# Fitting a nanobody to a charged, helical site on a Collinsella multidrug transporter

A surface that mixes arginines and aspartates with exposed leucine, isoleucine and tryptophan poses an awkward chemical problem. A binder has to cover the oily patches while giving partners to the polar groups it buries, and a charge that suits one neighbor may repel the next. The target here, a Collinsella multidrug transporter or possibly one domain of it, offered such a site.

Target sequence: MRDVAESDWKLFKKMLPQWQERYMEKLIGRYVEMLNGDSEASSRFWALEERINRDKLSSGVLVNDLRRSTMHREIANLLIDSVITLDDLDGFTEDIKSYAQHWTGQ

Starting nanobody: EVQLVESGGGVVQPGGSLRLSCAASGFTFSRNVMYWYRQAAGIERELIAAITAAGRTGYVDSVKGRFTISRDNSENTMYLQMNSLRAEDTGLYYCATVAKSSSGRYKEYWGQGTLVTVSS

The predicted pose of the binder on its target:
């Protein structure tokens, strides 16, 4: 349990929507590739629907409980889902960077 | 309403193994990220493992390679397989999640903890 600095919390709230937009751009690219595939149209349609249903649960798309007290856990979620890397945390304090480094090779 | 109940803790020798379980009820288990936390004596709880709704897993580096988190959505149960246990793994192990309460607000839910003691 770690109390985050006010500066880290403010920066996180600013950056999270940007990280999520970047992530969703990647998802859109994958959907376009799927839809241009060689399988039957009905297969592509239902595969896309299933894929969107899974992807919308990702921390890159949806965050259910975002508070200053939950920020560390949310950083872990973002790292687990590959929404961010350690490089994305350059503007944060060393407390945040060191926490994130413990979540290696996800 | 939401309940999380851990089990499987016990006393084990260094190098041994334990498997923890977390039985969940009162929320849609398959749609929620599930977490394991550990609390050693005199230390704050630390997140050690997580498993997403899609089944992706993450671990803190001190347990990576030794612990495996898994889930069985048909049984509403999460597991933590702990191998190659060390004295520093001793502590209370909690499962946790974030889920909607009856009021519609998202809230943290915790189990009571299960004790793991690694000693010779």
């Amino acid at each position: 349990m770690r109390d985050v600095a006010e500066s880290d919390w403010k920066l996180f709230k600013k950056m999270l929507p940007q990280w999520q937009e970047r992530y969703m751009e990647k998802l859109i690219g994958r959907y376009v590739e799927m839809l241009n595939g060689d399988s039957e149209a009905s297969s592509r349609f239902w595969a896309l629907e299933e894929r969107i249903n899974r992807d919308k649960l990702s921390s890159g798309v949806l965050v259910n409980d975002l508070r200053r007290s939950t920020m560390h856990r949310e950083i872990a979620n973002l790292l687990i889902d590959s929404v961010i890397t350690l490089d994305d945390l350059d503007g944060f304090t060393e407390d945040i960077k060191s926490y994130a480094q413990h979540w290696t090779g996800q | 309403e939401v309940q999380l109940v851990e089990s499987g803790g016990g006393v084990v020798q260094p190098g041994g193994s334990l498997r923890l379980s977390c039985a969940a009820s009162g929320f849609t288990f398959s749609r929620n990220v599930m977490y394991w936390y550990r609390q050693a004596a005199g230390i704050e709880r630390e997140l050690i493992a997580a498993i997403t709704a899609a089944g992706r897993t993450g671990y803190v580096d001190s347990v990576k390679g030794r612990f495996t988190i898994s889930r069985d959505n048909s049984e509403n149960t999460m597991y933590l397989q702990m191998n190659s246990l060390r004295a520093e793994d001793t502590g209370l192990y909690y499962c946790a999640t974030v889920a909607k309460s009856s009021s519609g607000r998202y809230k943290e839910y915790w189990g009571q903890g299960t004790l793991v003691t690694v000693s010779s």

All structures and binding changes were a model's predictions, not measurements. Residues are numbered sequentially along each chain, without an antibody scheme. Each variant was made from the current lead, the best design up to that point.

## CDR3 and the target's arginines

For E108→R, the predicted binding verdict was strongly unfavorable. In the starting nanobody, this CDR3 glutamate formed salt bridges with target R67 and R73, although it also lay near the like charge of target D65. With arginine, the binder could not be placed reliably, probably because a positive charge now faced two others.

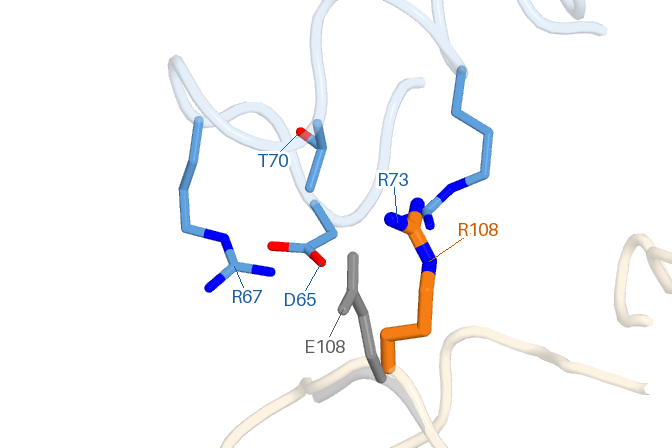
E108→R laid onto the earlier design's pose, with the old side chain in gray, the new one in orange, and target D65, R67, T70 and R73 in blue. Here and below, any dashes link polar atoms that lie close in one sampled model; only those that persist from model to model count as bonds in the text.

The binder with G58→P/Y59→D/E108→L was expected to bind far less avidly than the current lead. In CDR2, G58 had grazed target I80, W103 and Q106, and the Y59 backbone had hydrogen-bonded to that glutamine. No dependable complex emerged. Leucine could not supply the salt bridges of E108, but any of the three mutations may have contributed.

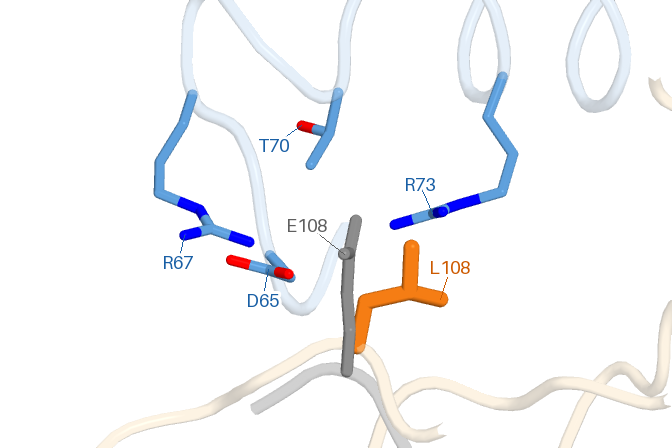
E108→L laid onto the earlier pose, beside target D65, R67, T70 and R73.

The computed outcome of Y35→F/T52→I/V98→F was a large loss of binding. Y35 in CDR1 had rested on target R73 and N77, hydrogen-bonding to the latter. T52 in CDR2 had skimmed target I80 and D81, and V98 in CDR3 had leaned on target D65. The variant had no convincing pose, and the removal of two hydroxyls could not be separated from the added bulk.

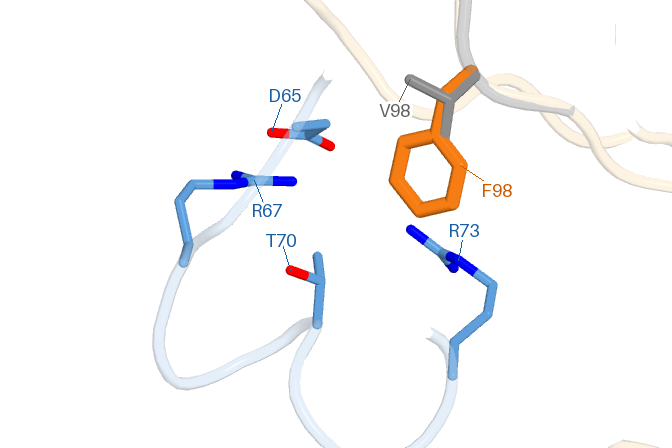
V98→F superimposed on the earlier pose, with target D65, R67, T70 and R73.

## CDR1 and target L57

For R31→D, the modelled verdict was favorable. The CDR1 arginine had only brushed target L57, whereas aspartate settled against it, although binder Y59 lost its backbone hydrogen bond to target Q106. A short, acidic side chain plausibly suited a stretch of target that also carried R54. This variant became the current lead.

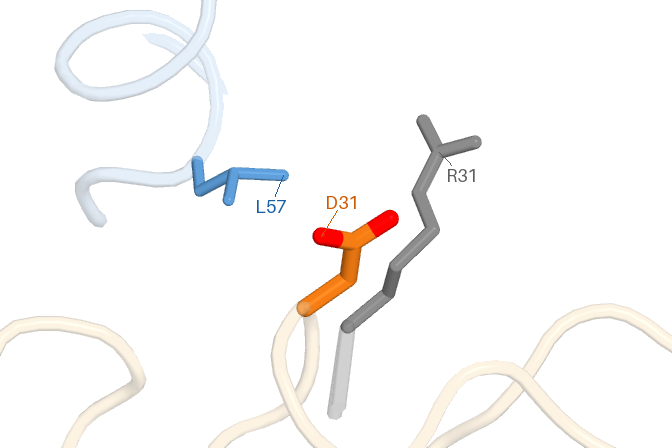
R31→D beside target L57.

With F29→I, the binder was predicted to bind more avidly than the current lead. Neither side chain at this CDR1 position made lasting contact with the target, which suggested an indirect effect through the shape of the loop. Binder T52 gained packing and a hydrogen bond with target D81, and binder E108 no longer sat close to target D65. Hydrogen bonds from binder R56 to target S82 and from binder D61 to target H102 disappeared. The mutation was carried forward with R31→D.

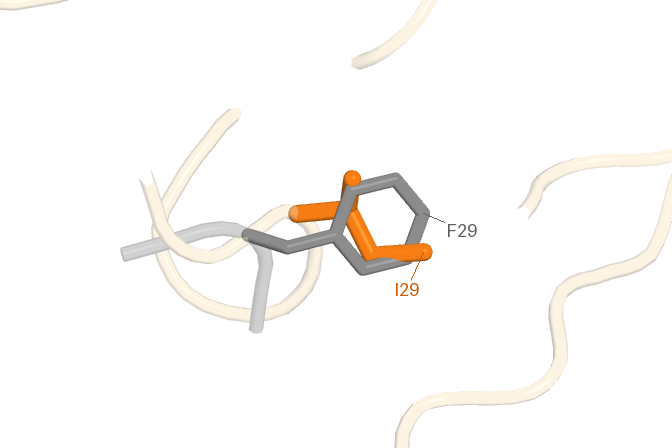
F29→I, with no target residue close enough to be drawn.

## The polar contacts from target R67 to D81

The predicted outcome of E108→S was a large loss of binding. The glutamate's salt bridges to target R67 and R73 were beyond a small, neutral serine, and no reliable pose was found. Since the variants with arginine or leucine here had also fared badly, the negative charge itself seemed to matter.

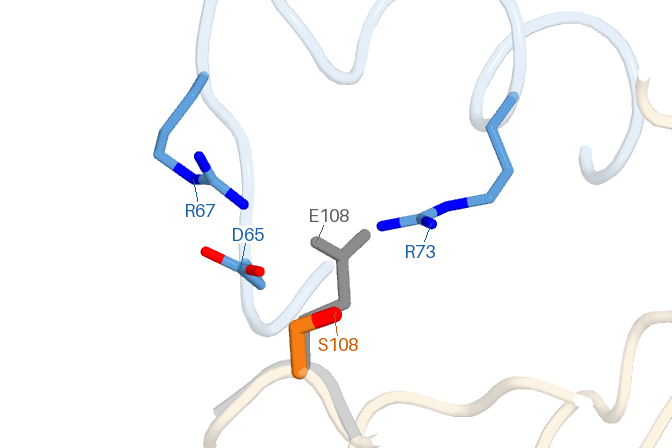
E108→S laid onto the earlier pose, near target D65, R67 and R73.

For A53→T/G58→A/S101→T, the computed verdict was strongly unfavorable. A53 in CDR2 had nestled against target L57, G58 had lain lightly on target I80 and W103, and S101 in CDR3 had no steady partner. The variant's placement was uncertain. Enlarging two small interface residues may have crowded the site, but neither change was tested alone.

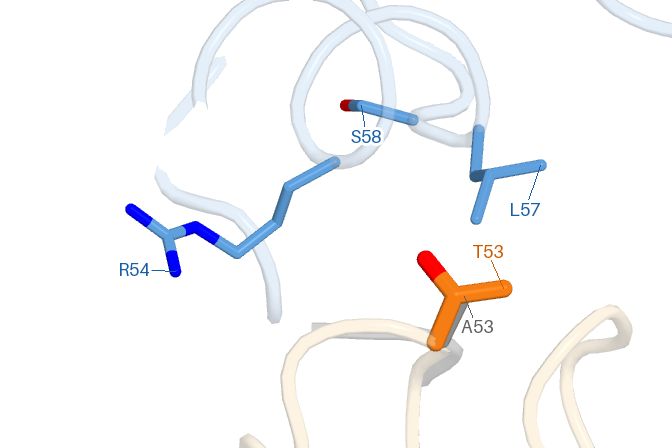
A53→T superimposed on the earlier pose, with target R54, L57 and S58.

The binder with A54→S was expected to bind about as avidly as the current lead. The CDR2 alanine had made no persistent contact, while serine hydrogen-bonded to target D81, and binder R56 regained its bond to target S82. Such bonds may only repay the cost of displacing water. The current lead was unchanged.

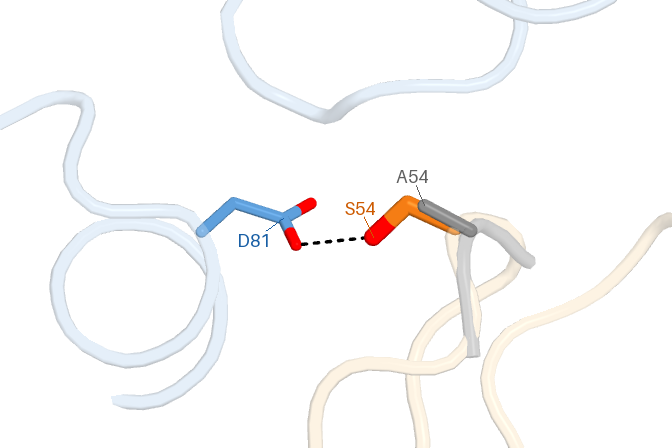
A54→S beside target D81.

The modelled outcome of Y35→T was a large loss of binding. Threonine still touched target R73 but gave up the tyrosine's packing and hydrogen bond with target N77. Binder Y37 also lost its bond to target R73, and binder V98 left target D65. The long aromatic side chain apparently helped to seat its neighbors.

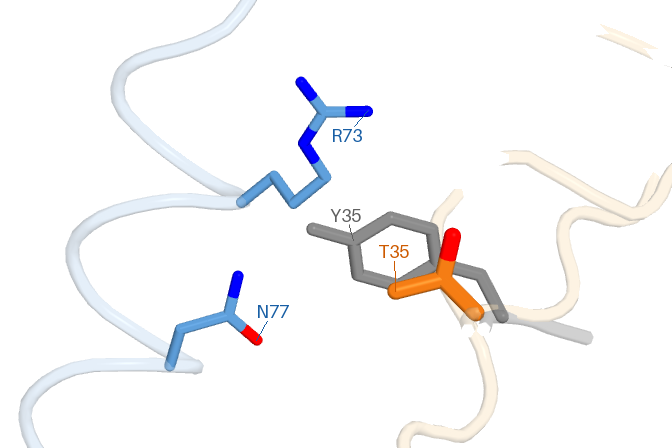
Y35→T with target R73 and N77.

## CDR1 and CDR2 between target L57 and D81

For V33→N/A54→S/R105→S, the predicted verdict was favorable. In CDR1, valine's packing on target N77 gave way to asparagine's lighter contact across target L57, S59 and N77. S54 again bonded to target D81, binder D61 gained a backbone hydrogen bond to target H102, and CDR3 position 105 had no steady contact before or after. A54→S alone had been neutral, which pointed to the other mutations or to the combination. All three entered the current lead.

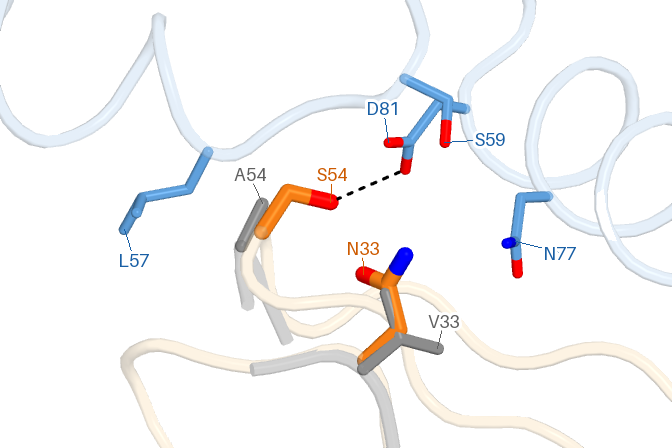
V33→N and A54→S among target L57, S59, N77 and D81.

With S54→R, the binder was expected to hold the target about as well as the current lead. Arginine traded the hydrogen bond to target D81 for one to target Y23, a salt bridge with target D55, and packing on target S58 and D81. It also approached the target's own R51 and R54, whose repulsion may have cancelled those gains. Serine stayed.

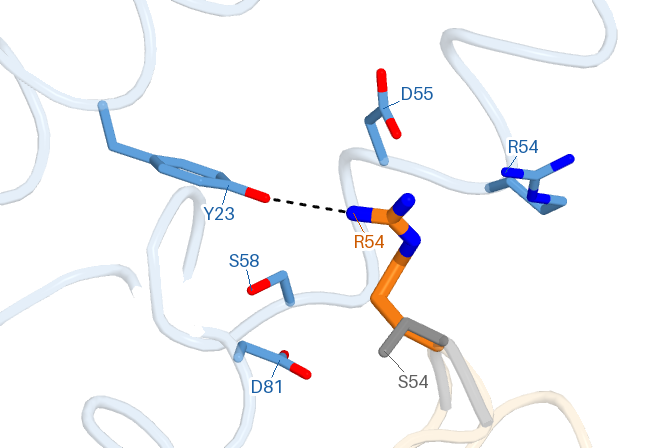
Binder S54→R among target Y23, R54, D55, S58 and D81.

The computed outcome of N33→S/A50→S/A53→K was a steep drop in binding. Besides the light contacts of N33, the lead had A50 of CDR2 grazing target I80 and W103, and A53 lying on target L57 with a backbone hydrogen bond to target R54. No trustworthy pose remained. A long, positive lysine near that arginine was one possible cause.

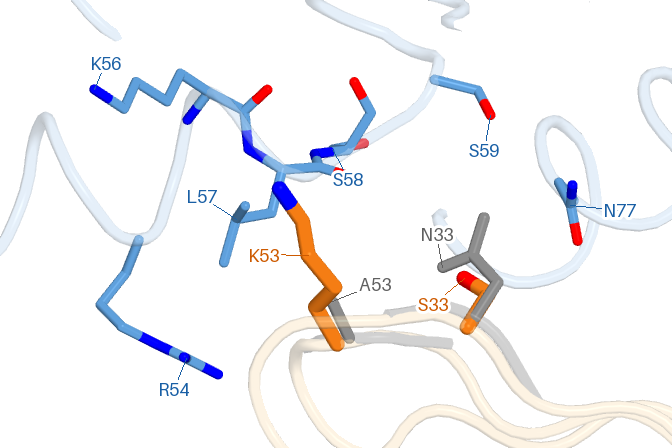
N33→S and A53→K laid onto the earlier pose, near target R54, K56, L57, S58, S59 and N77.

For N33→P/Y35→D/R56→Y, the modelled verdict was strongly unfavorable. Proline merely brushed target N77. D35 formed a salt bridge with target R73 but lost the tyrosine's hold on target N77, while Y56 in CDR2 still covered target I80 and D81 without arginine's bond to the D81 backbone. Binder D31, Y37 and D61 also lost contacts. The new salt bridge evidently did not make up for the rest.

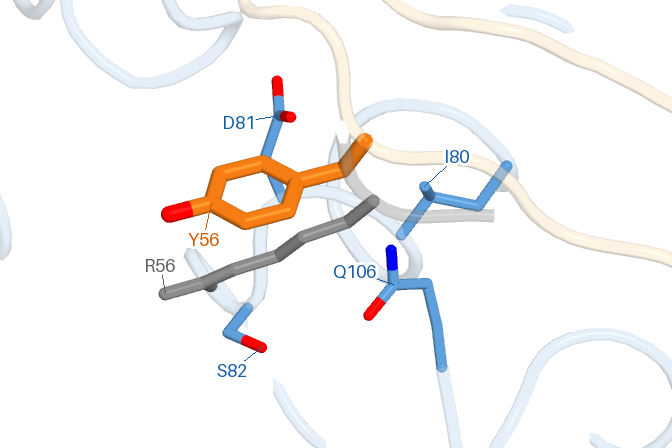
R56→Y with target I80, D81, S82 and Q106.

The binder with N33→S alone was predicted to bind less avidly than the current lead. Serine kept a faint contact with target N77 but no longer reached target L57 or S59. Binder D31 came off target L57, and binder E108 again lay near the like charge of target D65. Asparagine's extra length may have helped to position CDR1.

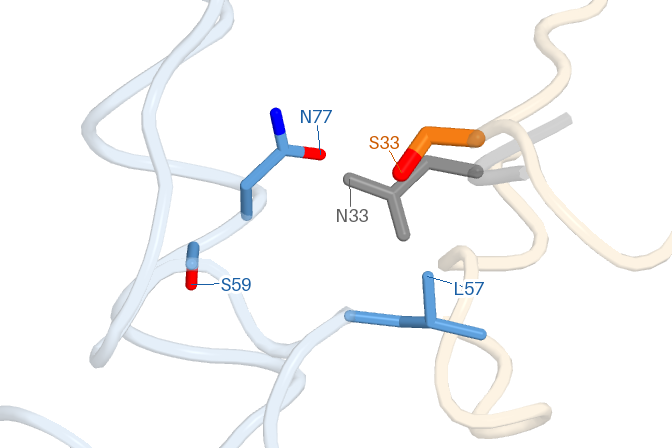
N33→S beside target L57, S59 and N77.

The expected outcome of R56→K was no real change in binding. Lysine still lay against target I80 but lost arginine's packing on target D81 and the hydrogen bond to its backbone. Those contacts seemed dispensable while a long, positive side chain covered the isoleucine. The current lead kept arginine.

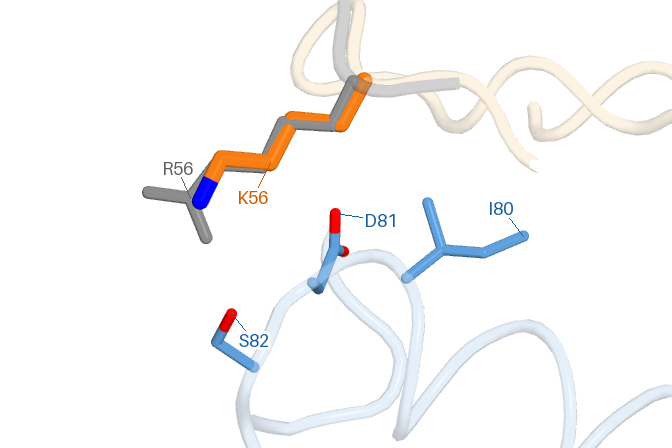
R56→K with target I80, D81 and S82.

For N33→R, the computed verdict was strongly unfavorable. Arginine replaced asparagine's glancing contacts with packing on target N77 and a salt bridge to target D81. However, binder T52 lost its packing on target I80 and its hydrogen bond to target D81, and binder D31 again left target L57. The long side chain appeared to win its contacts at its neighbors' expense.

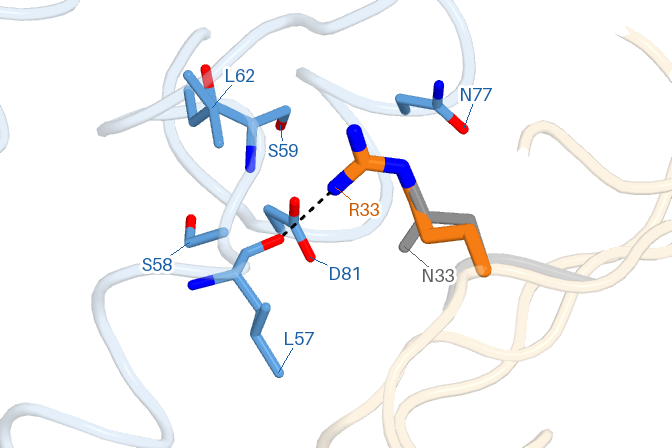
N33→R among target L57, S58, S59, L62, N77 and D81.

## The edge of CDR3, and CDR2 over target I80

The binder with K107→R was predicted to bind about as avidly as the current lead. Neither residue at this CDR3 position engaged the target consistently, and the charge was conserved, so the interface probably felt little difference. The mutation was not carried forward.

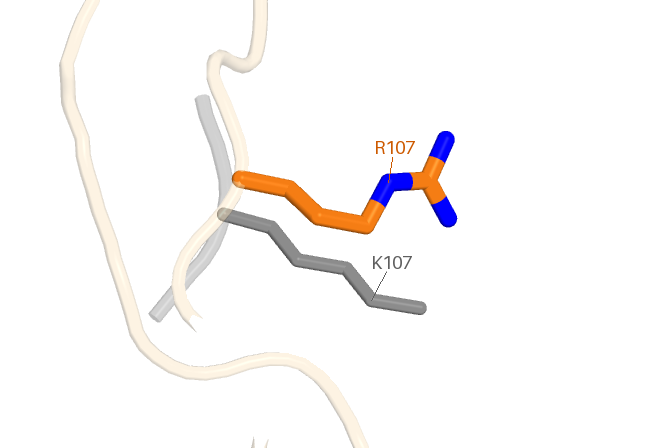
K107→R, with no target residue near enough to be drawn.

The modelled outcome of Y35→L/S54→V/R56→E was a large loss of binding. The mutations removed side chains that had hydrogen-bonded to target N77, D81 and the D81 backbone, respectively, and the variant could not be positioned with confidence. Glutamate may also have repelled target D81, although no single cause was isolated.

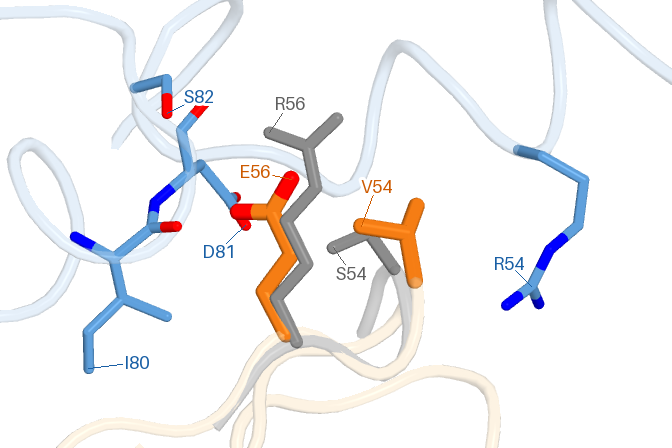
R56→E and S54→V laid onto the earlier pose, near target R54, I80, D81 and S82.

For G58→F, the predicted verdict was strongly unfavorable. Glycine had just touched target I80 and W103, and with phenylalanine no reliable complex emerged. Variants with proline or alanine here had also fared badly, albeit alongside other mutations, suggesting little room for a side chain.

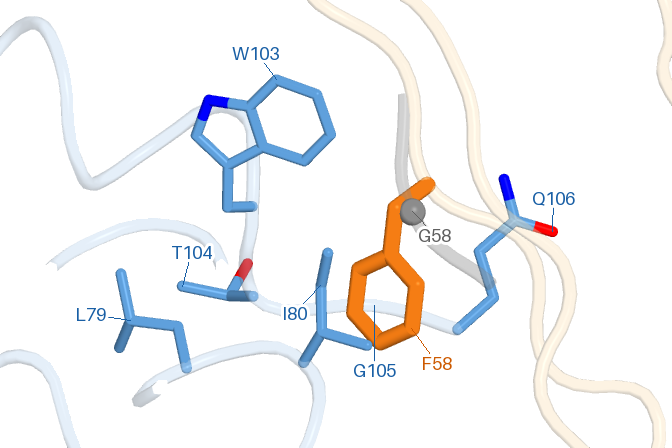
G58→F superimposed on the earlier pose, with target L79, I80, W103, T104, G105 and Q106.

## The whole interface

The best design overall carried F29→I/R31→D/V33→N/A54→S/R105→S. It was predicted to bind far better than the starting nanobody, with a confidently modelled interface.

Final nanobody: EVQLVESGGGVVQPGGSLRLSCAASGFTISDNNMYWYRQAAGIERELIAAITASGRTGYVDSVKGRFTISRDNSENTMYLQMNSLRAEDTGLYYCATVAKSSSGSYKEYWGQGTLVTVSS

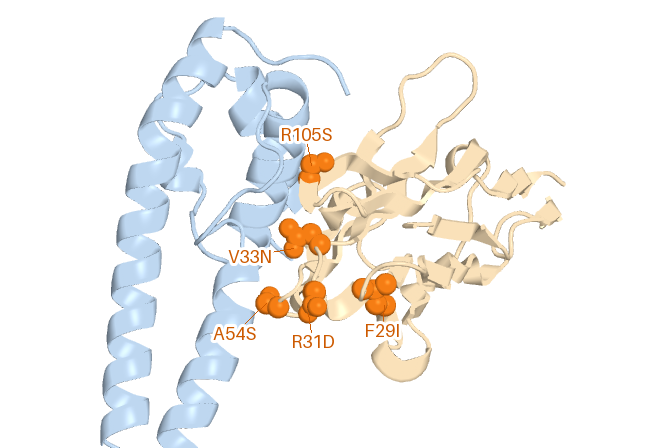
The whole final complex, with the target in pale blue, the binder in pale orange, and the side chains that differ from the start as orange spheres.

The predictions favored a binder anchored around target R73 and N77, with an acidic residue at binder position 108 and tyrosine at 35, supported by framework Y37. Other framework residues, L47, V60, D61 and K64, covered the stretch from target H102 to T104, although they were never varied.

In CDR1, they favored aspartate over arginine at 31, where the final design touched target L57 and formed a salt bridge with target R54. Isoleucine beat phenylalanine at 29, and a medium-sized, neutral asparagine beat serine and arginine at 33. In CDR2, the preferred arrangement had glycine at 58, a small residue at 53, the hydroxyl of T52 bonded to target D81, and a long, positive side chain at 56. Binder position 54 was more tolerant, and 107 accepted either lysine or arginine.

The predictions argued against neutralizing or reversing the charge at 108, replacing the tyrosine at 35, adding bulk at 58, and gaining a salt bridge at the cost of neighboring contacts.